# Tuning a minibinder against a CarD-like domain

The surface this binder covers has two parts: a set of strands and loops dotted with tyrosines and arginines, and a helical region rich in lysine. It belongs to a CarD-like/TRCF RNAP-interacting domain-containing protein from unclassified Candidatus Saccharibacteria.

The target sequence: MLKVGQVIMYRRDVCTVKAIVKNYRDDHDYYKLAPFYDESLMIHAPMDGVDNSCRHLLSKPEIEKLISLIPTIECIDTDDRTLESIYKELYHSEKHEDLVRIIKTAYMRGEKKIEKGQKRSERDKEYFRKAEKALYSELAVVLEKSIDDTREYMVDRVAALAS

The starting design, a helical minibinder of 84 residues: MSLEERIELMVEKFIAYLKEYAFNEDDILEEDEILNAALYGAKKAGLEEYTDIIADKVVRGSKPQKELVELLREAGEEVKEAAQ

Predicted complex (target, then binder):
């Protein structure tokens, strides 16, 4: 059961629990959540389905574990139609390793296209943006850094592993 | 801004909200996602007084995005009737 003032993930957004609203709709209780991206908005999450829509943020030890796994996460190598289906599944899984796989794949494919003088795929750019937003928004809160500083920190930490 | 313009803005904002949770019109959205997209659209369009009408029309089980836009436009027609 979530408590008022608690910071939680609603789907892919970091939110603060603001209230519990009894009998909000159809005799069901809801949490009111304020997303970090716009605290004036109120997200209503049904209490009965909280395990489906909400989860806790990573702990710092769990972030260290994620960092250690990043070098082992392989990029996706398949045709463009199959790739879209895989990106969708990875994004909707909401698993951190799956978000990293999207990020690595879209980045590598973009670099290969630039080497050939081609433009990045619009699909790759969109999934890259969404996966980075989802991952770094959460990590930034836990690490107490900006989004940009979080990205730099993660890149530096992964590079240090390869040395 | 006219009521019709606000309804079109609501639809625009609803679609924009869903793009963060669904990338194409075939994605199936859960009821909580649909509810919150509708609440977002209504708030951004200044239609908060009609959220019950809007939510009751569009929050009817899990649905693909493409069906939801049509339902939201139907909710807009009901809002026009309620506003007289």
């Amino acid at each position: 059961m979530l408590k008022v003032g608690q910071v939680i993930m609603y789907r892919r957004d970091v939110c603060t629990v603001k209230a519990i609203v009894k009998n909000y709709r159809d005799d069901h209780d809801y949490y009111k959540l304020a997303p970090f991206y716009d605290e004036s908005l109120m997200i209503h999450a049904p209490m009965d389905g909280v395990d489906n829509s909400c989860r806790h943020l990573l702990s710092k030890p769990e972030i260290e574990k994620l960092i250690s796994l990043i070098p082992t996460i392989e990029c996706i190598d398949t045709d463009d139609r199959t790739l879209e289906s895989i990106y969708k599944e990875l994004y909707h899984s909401e698993k951190h390793e799956d978000l990293v796989r999207i990020i690595k794949t879209a980045y590598m494919r973009g670099e290969k296209k630039i080497e050939k003088g081609q433009k990045r795929s619009e699909r790759d750019k969109e999934y890259f943006r969404k996966a980075e937003k989802a991952l770094y928004s959460e990590l930034a809160v836990v690490l107490e850094k900006s989004i940009d500083d979080t990205r730099e920190y993660m890149v530096d930490r992964v590079a240090a592993l390869a040395s | 801004m006219s009521l019709e313009e606000r309804i079109e803005l609501m639809v625009e904002k609803f679609i924009a909200y869903l793009k963060e949770y669904a990338f194409n019109e075939d994605d199936i959205l859960e009821e909580d996602e649909i509810l919150n997209a509708a609440l977002y659209g209504a708030k951004k369009a200044g239609l908060e007084e009609y959220t019950d009408i809007i939510a009751d029309k569009v929050v009817r089980g899990s649905k693909p995005q493409k069906e939801l836009v049509e339902l939201l436009r139907e909710a807009g027609e009901e809002v026009k009737e309620a506003a007289q």

All structures and binding outcomes here come from computation, not from measurement. Each mutant is compared with the parent sequence, meaning the best design up to that point.

## E30D, E33K and N36S

The binder's E30, in a loop, grazes the target's R11, and E33 on helix 2 rests against it. N36, also on helix 2, packs against the target's I43 and hydrogen-bonds to its Y10 and the backbone of its H44.

This mutant is a much poorer predicted binder, with no reliable placement on the target. Lysine may repel the arginine, and serine may be too short for asparagine's bonds.

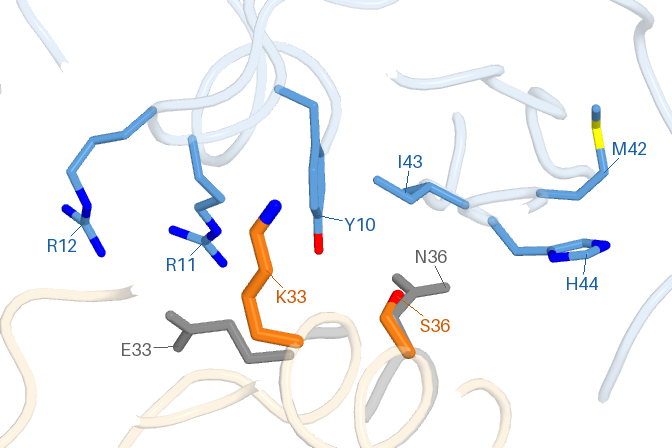
E33K and N36S overlaid on the parent's pose near the target's Y10, R11, I43 and H44, with old side chains gray, new ones orange and target residues blue. These views use one predicted model apiece and draw its polar contacts as dashes; some don't hold up in repeat predictions, and the text doesn't count them.

## D27N and E33P

The binder's loop residue D27 forms a salt bridge with the target's K88, while E33 lies against the target's R11.

Predicted binding is far weaker. N27 finds no lasting partner, P33 hardly reaches R11, and the binder shifts, pulling its F23 off the target. Both changes remove a negative charge beside a positive one, and proline may also distort helix 2.

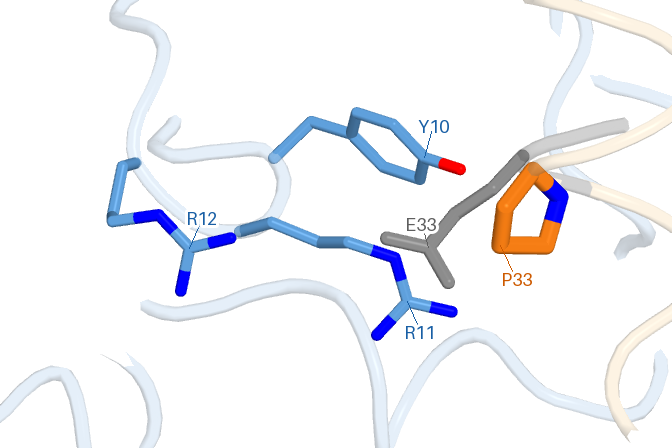
E33P beside the target's Y10, R11 and R12.

## E20V and V59L

On helix 1, the binder's E20 makes salt bridges with the target's R129 and K133, and backbone hydrogen bonds with its Y91 and K130. V59, on helix 3, brushes the target's R25.

The result is a much poorer predicted binder. L59 behaves like the valine it replaces, but V20 only skims K133. The lost charge pairing is the likelier cause.

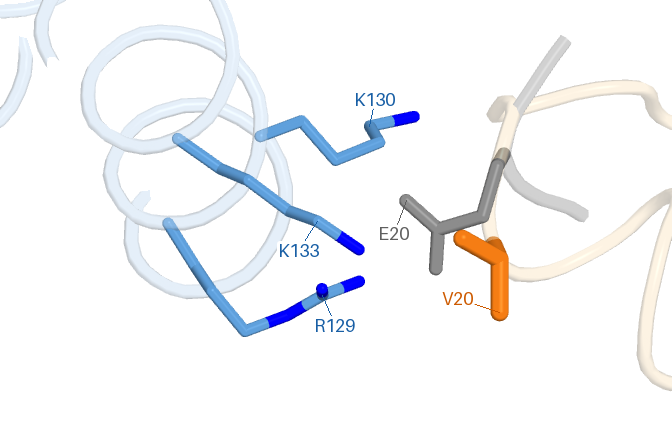
E20V with the target's R129, K130 and K133.

## F23L, D27R and D32V

The binder's F23, in the loop after helix 1, nestles against the target's Y91, Y127 and K130, and D27 pairs with the target's K88. D32, on helix 2, hydrogen-bonds to the target's Y10, packs against its P46 and forms a salt bridge with its R11.

Predicted binding weakens sharply, and no convincing pose emerges. Giving up both acids while adding an arginine probably suits this positive surface badly.

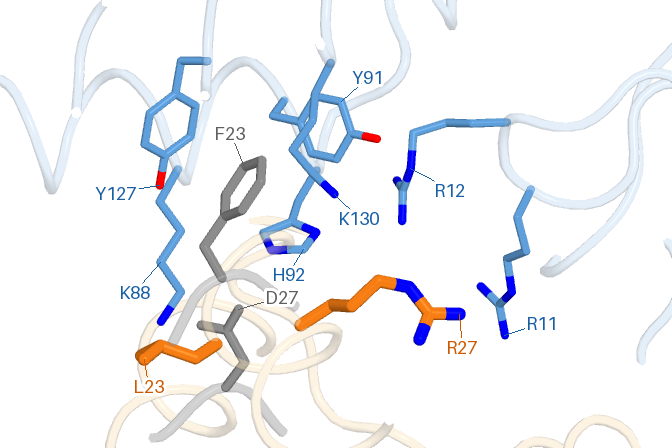
F23L and D27R overlaid on the parent's pose among the target's K88, Y91, Y127 and K130.

## D27E and A55D

The binder's D27 is paired with the target's K88, and A55 on helix 3 lightly touches the target's R25.

Predicted binding is about the same, so the parent stays. E27 hydrogen-bonds to the target's H92 instead, and D55 bridges to R25 while the binder's D56 lets go of it. These look like even trades.

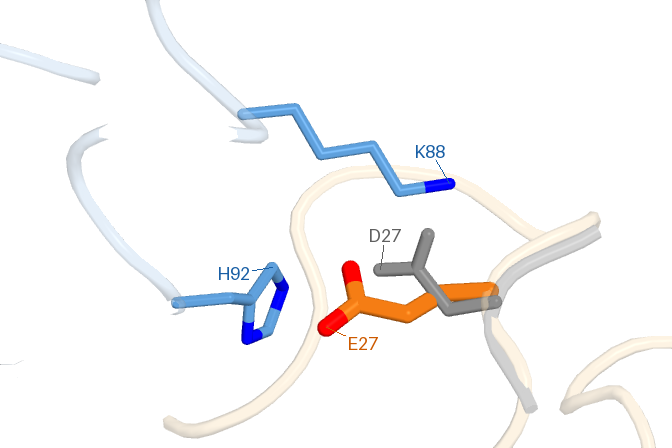
D27E with the target's K88 and H92.

## D32E, L35Y and N36Q

All of these sit on helix 2. D32 engages the target's Y10, R11 and P46; L35 leans on its R25 and Y30; and N36 meets its Y10, I43 and H44.

This is a far poorer predicted binder, lacking any dependable pose. D32E and N36Q preserve the chemistry but add length, and tyrosine adds bulk, which suggests a tight fit on this face.

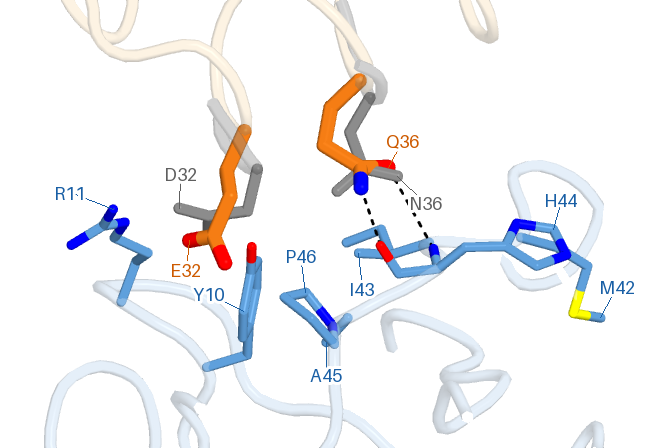
D32E and N36Q near the target's Y10, R11, H44 and P46.

## Y21S, F23D and K44Y

The binder's Y21, on helix 1, packs against the target's R11 and R12 and hydrogen-bonds to its D13. F23 lies on the target's Y91, Y127 and K130, and K44 on helix 2 pairs with the target's D38.

Predicted binding is essentially unchanged, and the parent is kept. The backbone of S21 bonds to the target's H92, D23 forms a salt bridge with K130, and Y44 just grazes D38. Polar contacts can apparently stand in for the rings at 21 and 23.

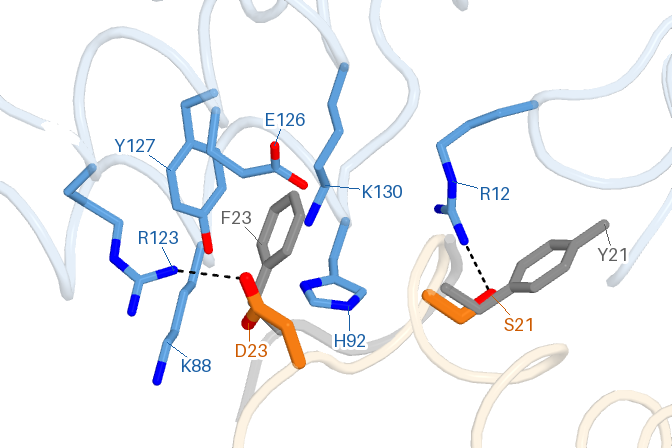
F23D and Y21S near the target's R12, H92, Y127 and K130.

## Y21F and L39K

The binder's Y21 contacts the target's R11, R12 and D13, while L39 on helix 2 packs against the target's H44.

The mutant is a much poorer predicted binder. F21 touches D13 without a hydrogen bond, K39 makes only glancing contacts, and the pose shifts. Since serine at 21 was tolerated without a bond to D13, losing the leucine's nonpolar packing may matter more.

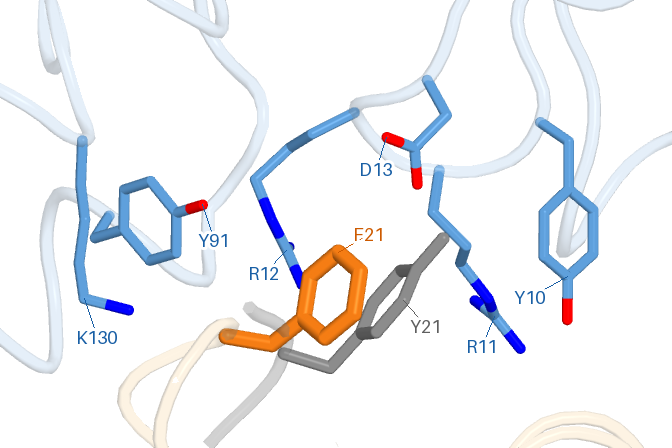
Y21F with the target's R11, R12 and D13.

## Y21R, N24S and I28E

Again the binder's Y21 starts against the target's R11, R12 and D13. In the following loop, N24 brushes the target's E84 and K88, and I28 has no regular partner.

Predicted binding is stronger, and this mutant becomes the parent sequence. R21 forms a salt bridge with D13, a hydrogen bond with the target's Y37 and a backbone bond with its H92. S24 hydrogen-bonds to K88, while E28 stays free. The binder's A22 also takes over F23's place against the target's Y91 and Y127. The new charge pair and reseated loop plausibly help, though no single change can be credited.

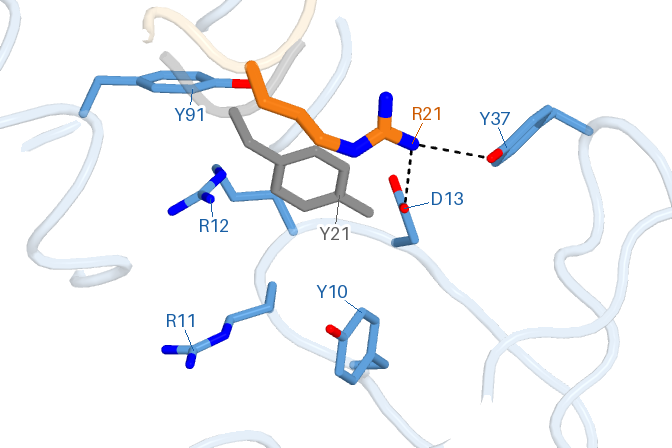
Y21R near the target's R11, R12, D13 and Y37.

## N36M and D56S

The binder's N36 sits against the target's I43, bonded to its Y10 and H44 backbone. D56, on helix 3, pairs with the target's R25.

Predicted binding becomes much weaker. M36 keeps only the packing on I43, S56 loses touch, and the binder's E20 releases the target's K130. Methionine cannot reproduce the amide's hydrogen bonds, which may be the main cost alongside the lost salt bridge.

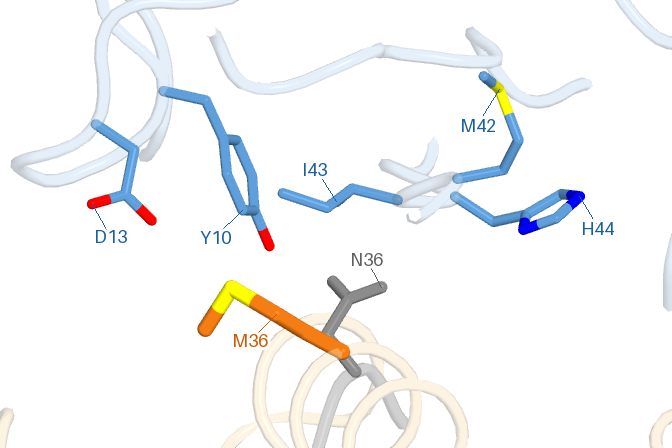
N36M with the target's Y10, I43 and H44.

## K44Q and L68A

In the current parent, neither K44 on helix 2 nor L68 on helix 4 makes steady contact with the target.

This mutant is a better predicted binder, and both changes are carried forward. Q44 brushes the target's S40, and A68 touches nothing on the target. Elsewhere, the binder's D27 packs against the target's K88, and its R60 pairs with the target's D26 while nearing the like-charged R25. The contacts offer no clear explanation for the gain.

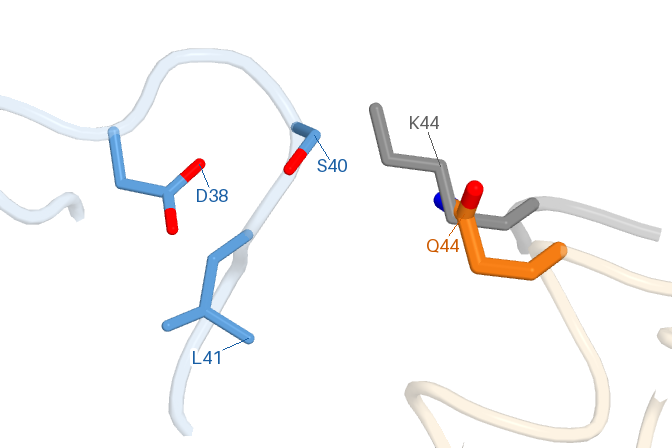
K44Q near the target's D38, S40 and L41.

## E20M and Q44F

The binder's E20 now forms salt bridges with the target's R129, K130 and K133. Q44 only grazes the target's S40.

Predicted binding is far weaker. M20 keeps a backbone bond to K130 but no salt bridges, and F44 finds no stable partner. As with valine, the likely problem is an uncharged side chain facing a positive cluster.

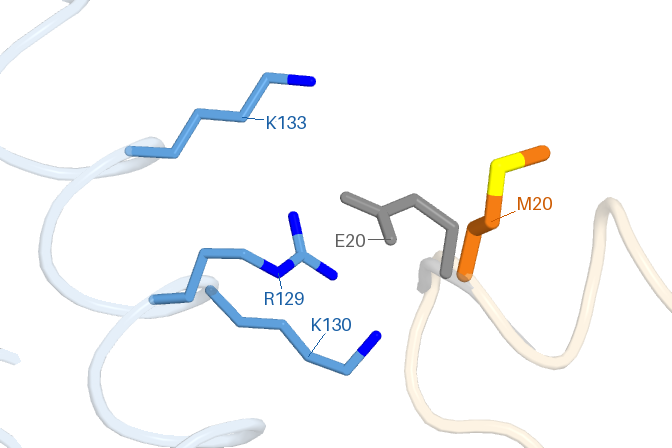
E20M with the target's R129, K130 and K133.

## A22F, L35Y and N36V

The binder's loop residue A22 tucks among the target's Y91, H92, Y127 and K130. L35 rests on the target's R25 and Y30, and N36 bonds to its Y10 and H44.

The outcome is a poorer predicted binder. F22 retains packing only on H92, with a backbone bond to K130. Y35 extends to the target's Y24, and V36 packs on its Y10 and I43 without hydrogen bonds. Extra bulk seemingly fails to repay the lost polar contacts.

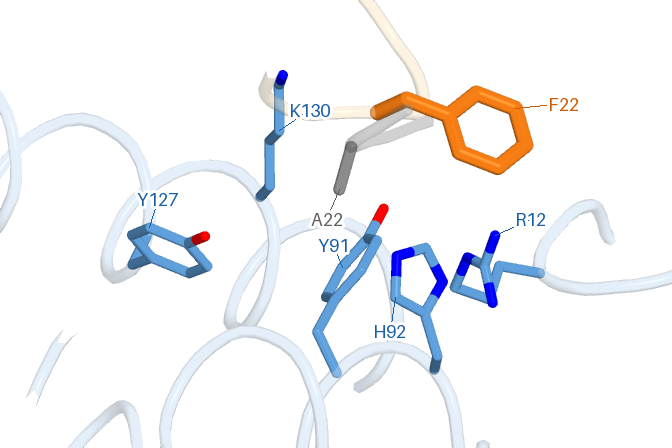
A22F among the target's Y91, H92, Y127 and K130.

## A22R, E33W and N36M

The binder's A22 fits against the target's helices, E33 now has a salt bridge with the target's R11, and N36 holds its Y10, I43 and H44.

Predicted binding is much weaker, and the binder adopts a different pose. R22 has no steady partner, W33 lands on the target's Y37, and M36 on its P35 and Y37. These larger side chains probably do not fit the original arrangement.

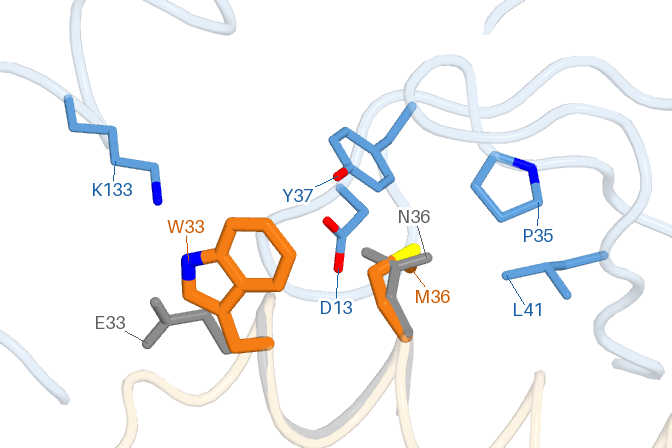
N36M and E33W near the target's P35 and Y37, with the parent overlaid on the mutant's pose.

## R21K and E30N

The binder's R21 pairs with the target's D13 and bonds through its backbone to the target's H92. E30 barely reaches the target's R11.

This mutant is a poorer predicted binder. K21 keeps those contacts and N30 still skims R11, yet the binder's D32 loses its hold on the target's Y10 and R11. The damage seems indirect, and either change could be responsible.

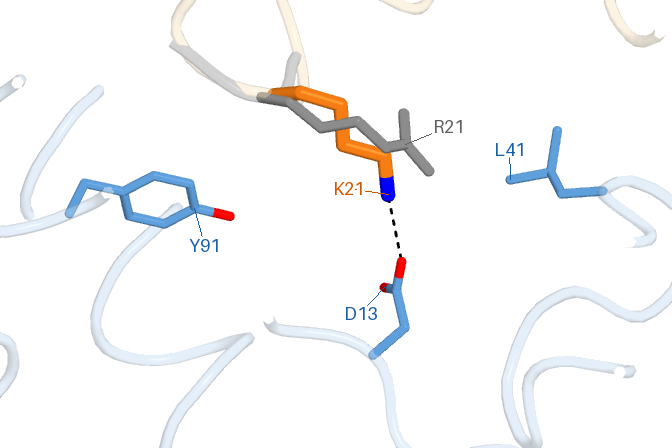
R21K with the target's D13, L41 and Y91.

## What this target wants from a binder

The best design carries Y21R, N24S, I28E, K44Q and L68A. It is a far better predicted binder than the start, with a confidently modelled interface.

The final sequence: MSLEERIELMVEKFIAYLKERAFSEDDELEEDEILNAALYGAKQAGLEEYTDIIADKVVRGSKPQKEAVELLREAGEEVKEAAQ

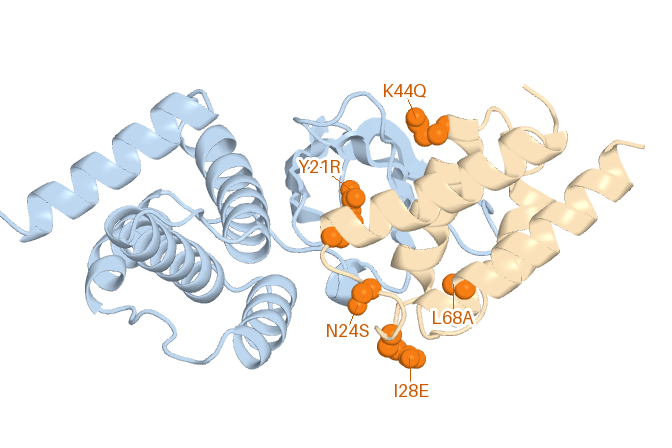
The final complex, with the target pale blue, the binder pale orange and side chains that differ from the start as orange spheres.

Because changes always came in groups, the lessons for single positions are inferences. The predictions favor acids facing the target's positive residues: the binder's E20 at R129, K130 and K133, its D32 and E33 at R11, and an acid at 27 near K88 and H92. Arginine at binder position 21 suits the target's D13, a small alanine at 22 fits by its Y91 and Y127, and serine at 24 can bond to its K88.

On helix 2, the predictions favor a close fit: a short aspartate at 32, asparagine at 36 for the target's Y10 and H44 backbone, and leucines at 35 and 39. Every mutant that replaced N36 is a poorer predicted binder. Binder positions 23 and 44 appear more forgiving. What to avoid is neutralizing or reversing the key acids, putting proline in helix 2, and adding bulk at 22, 32 or 36.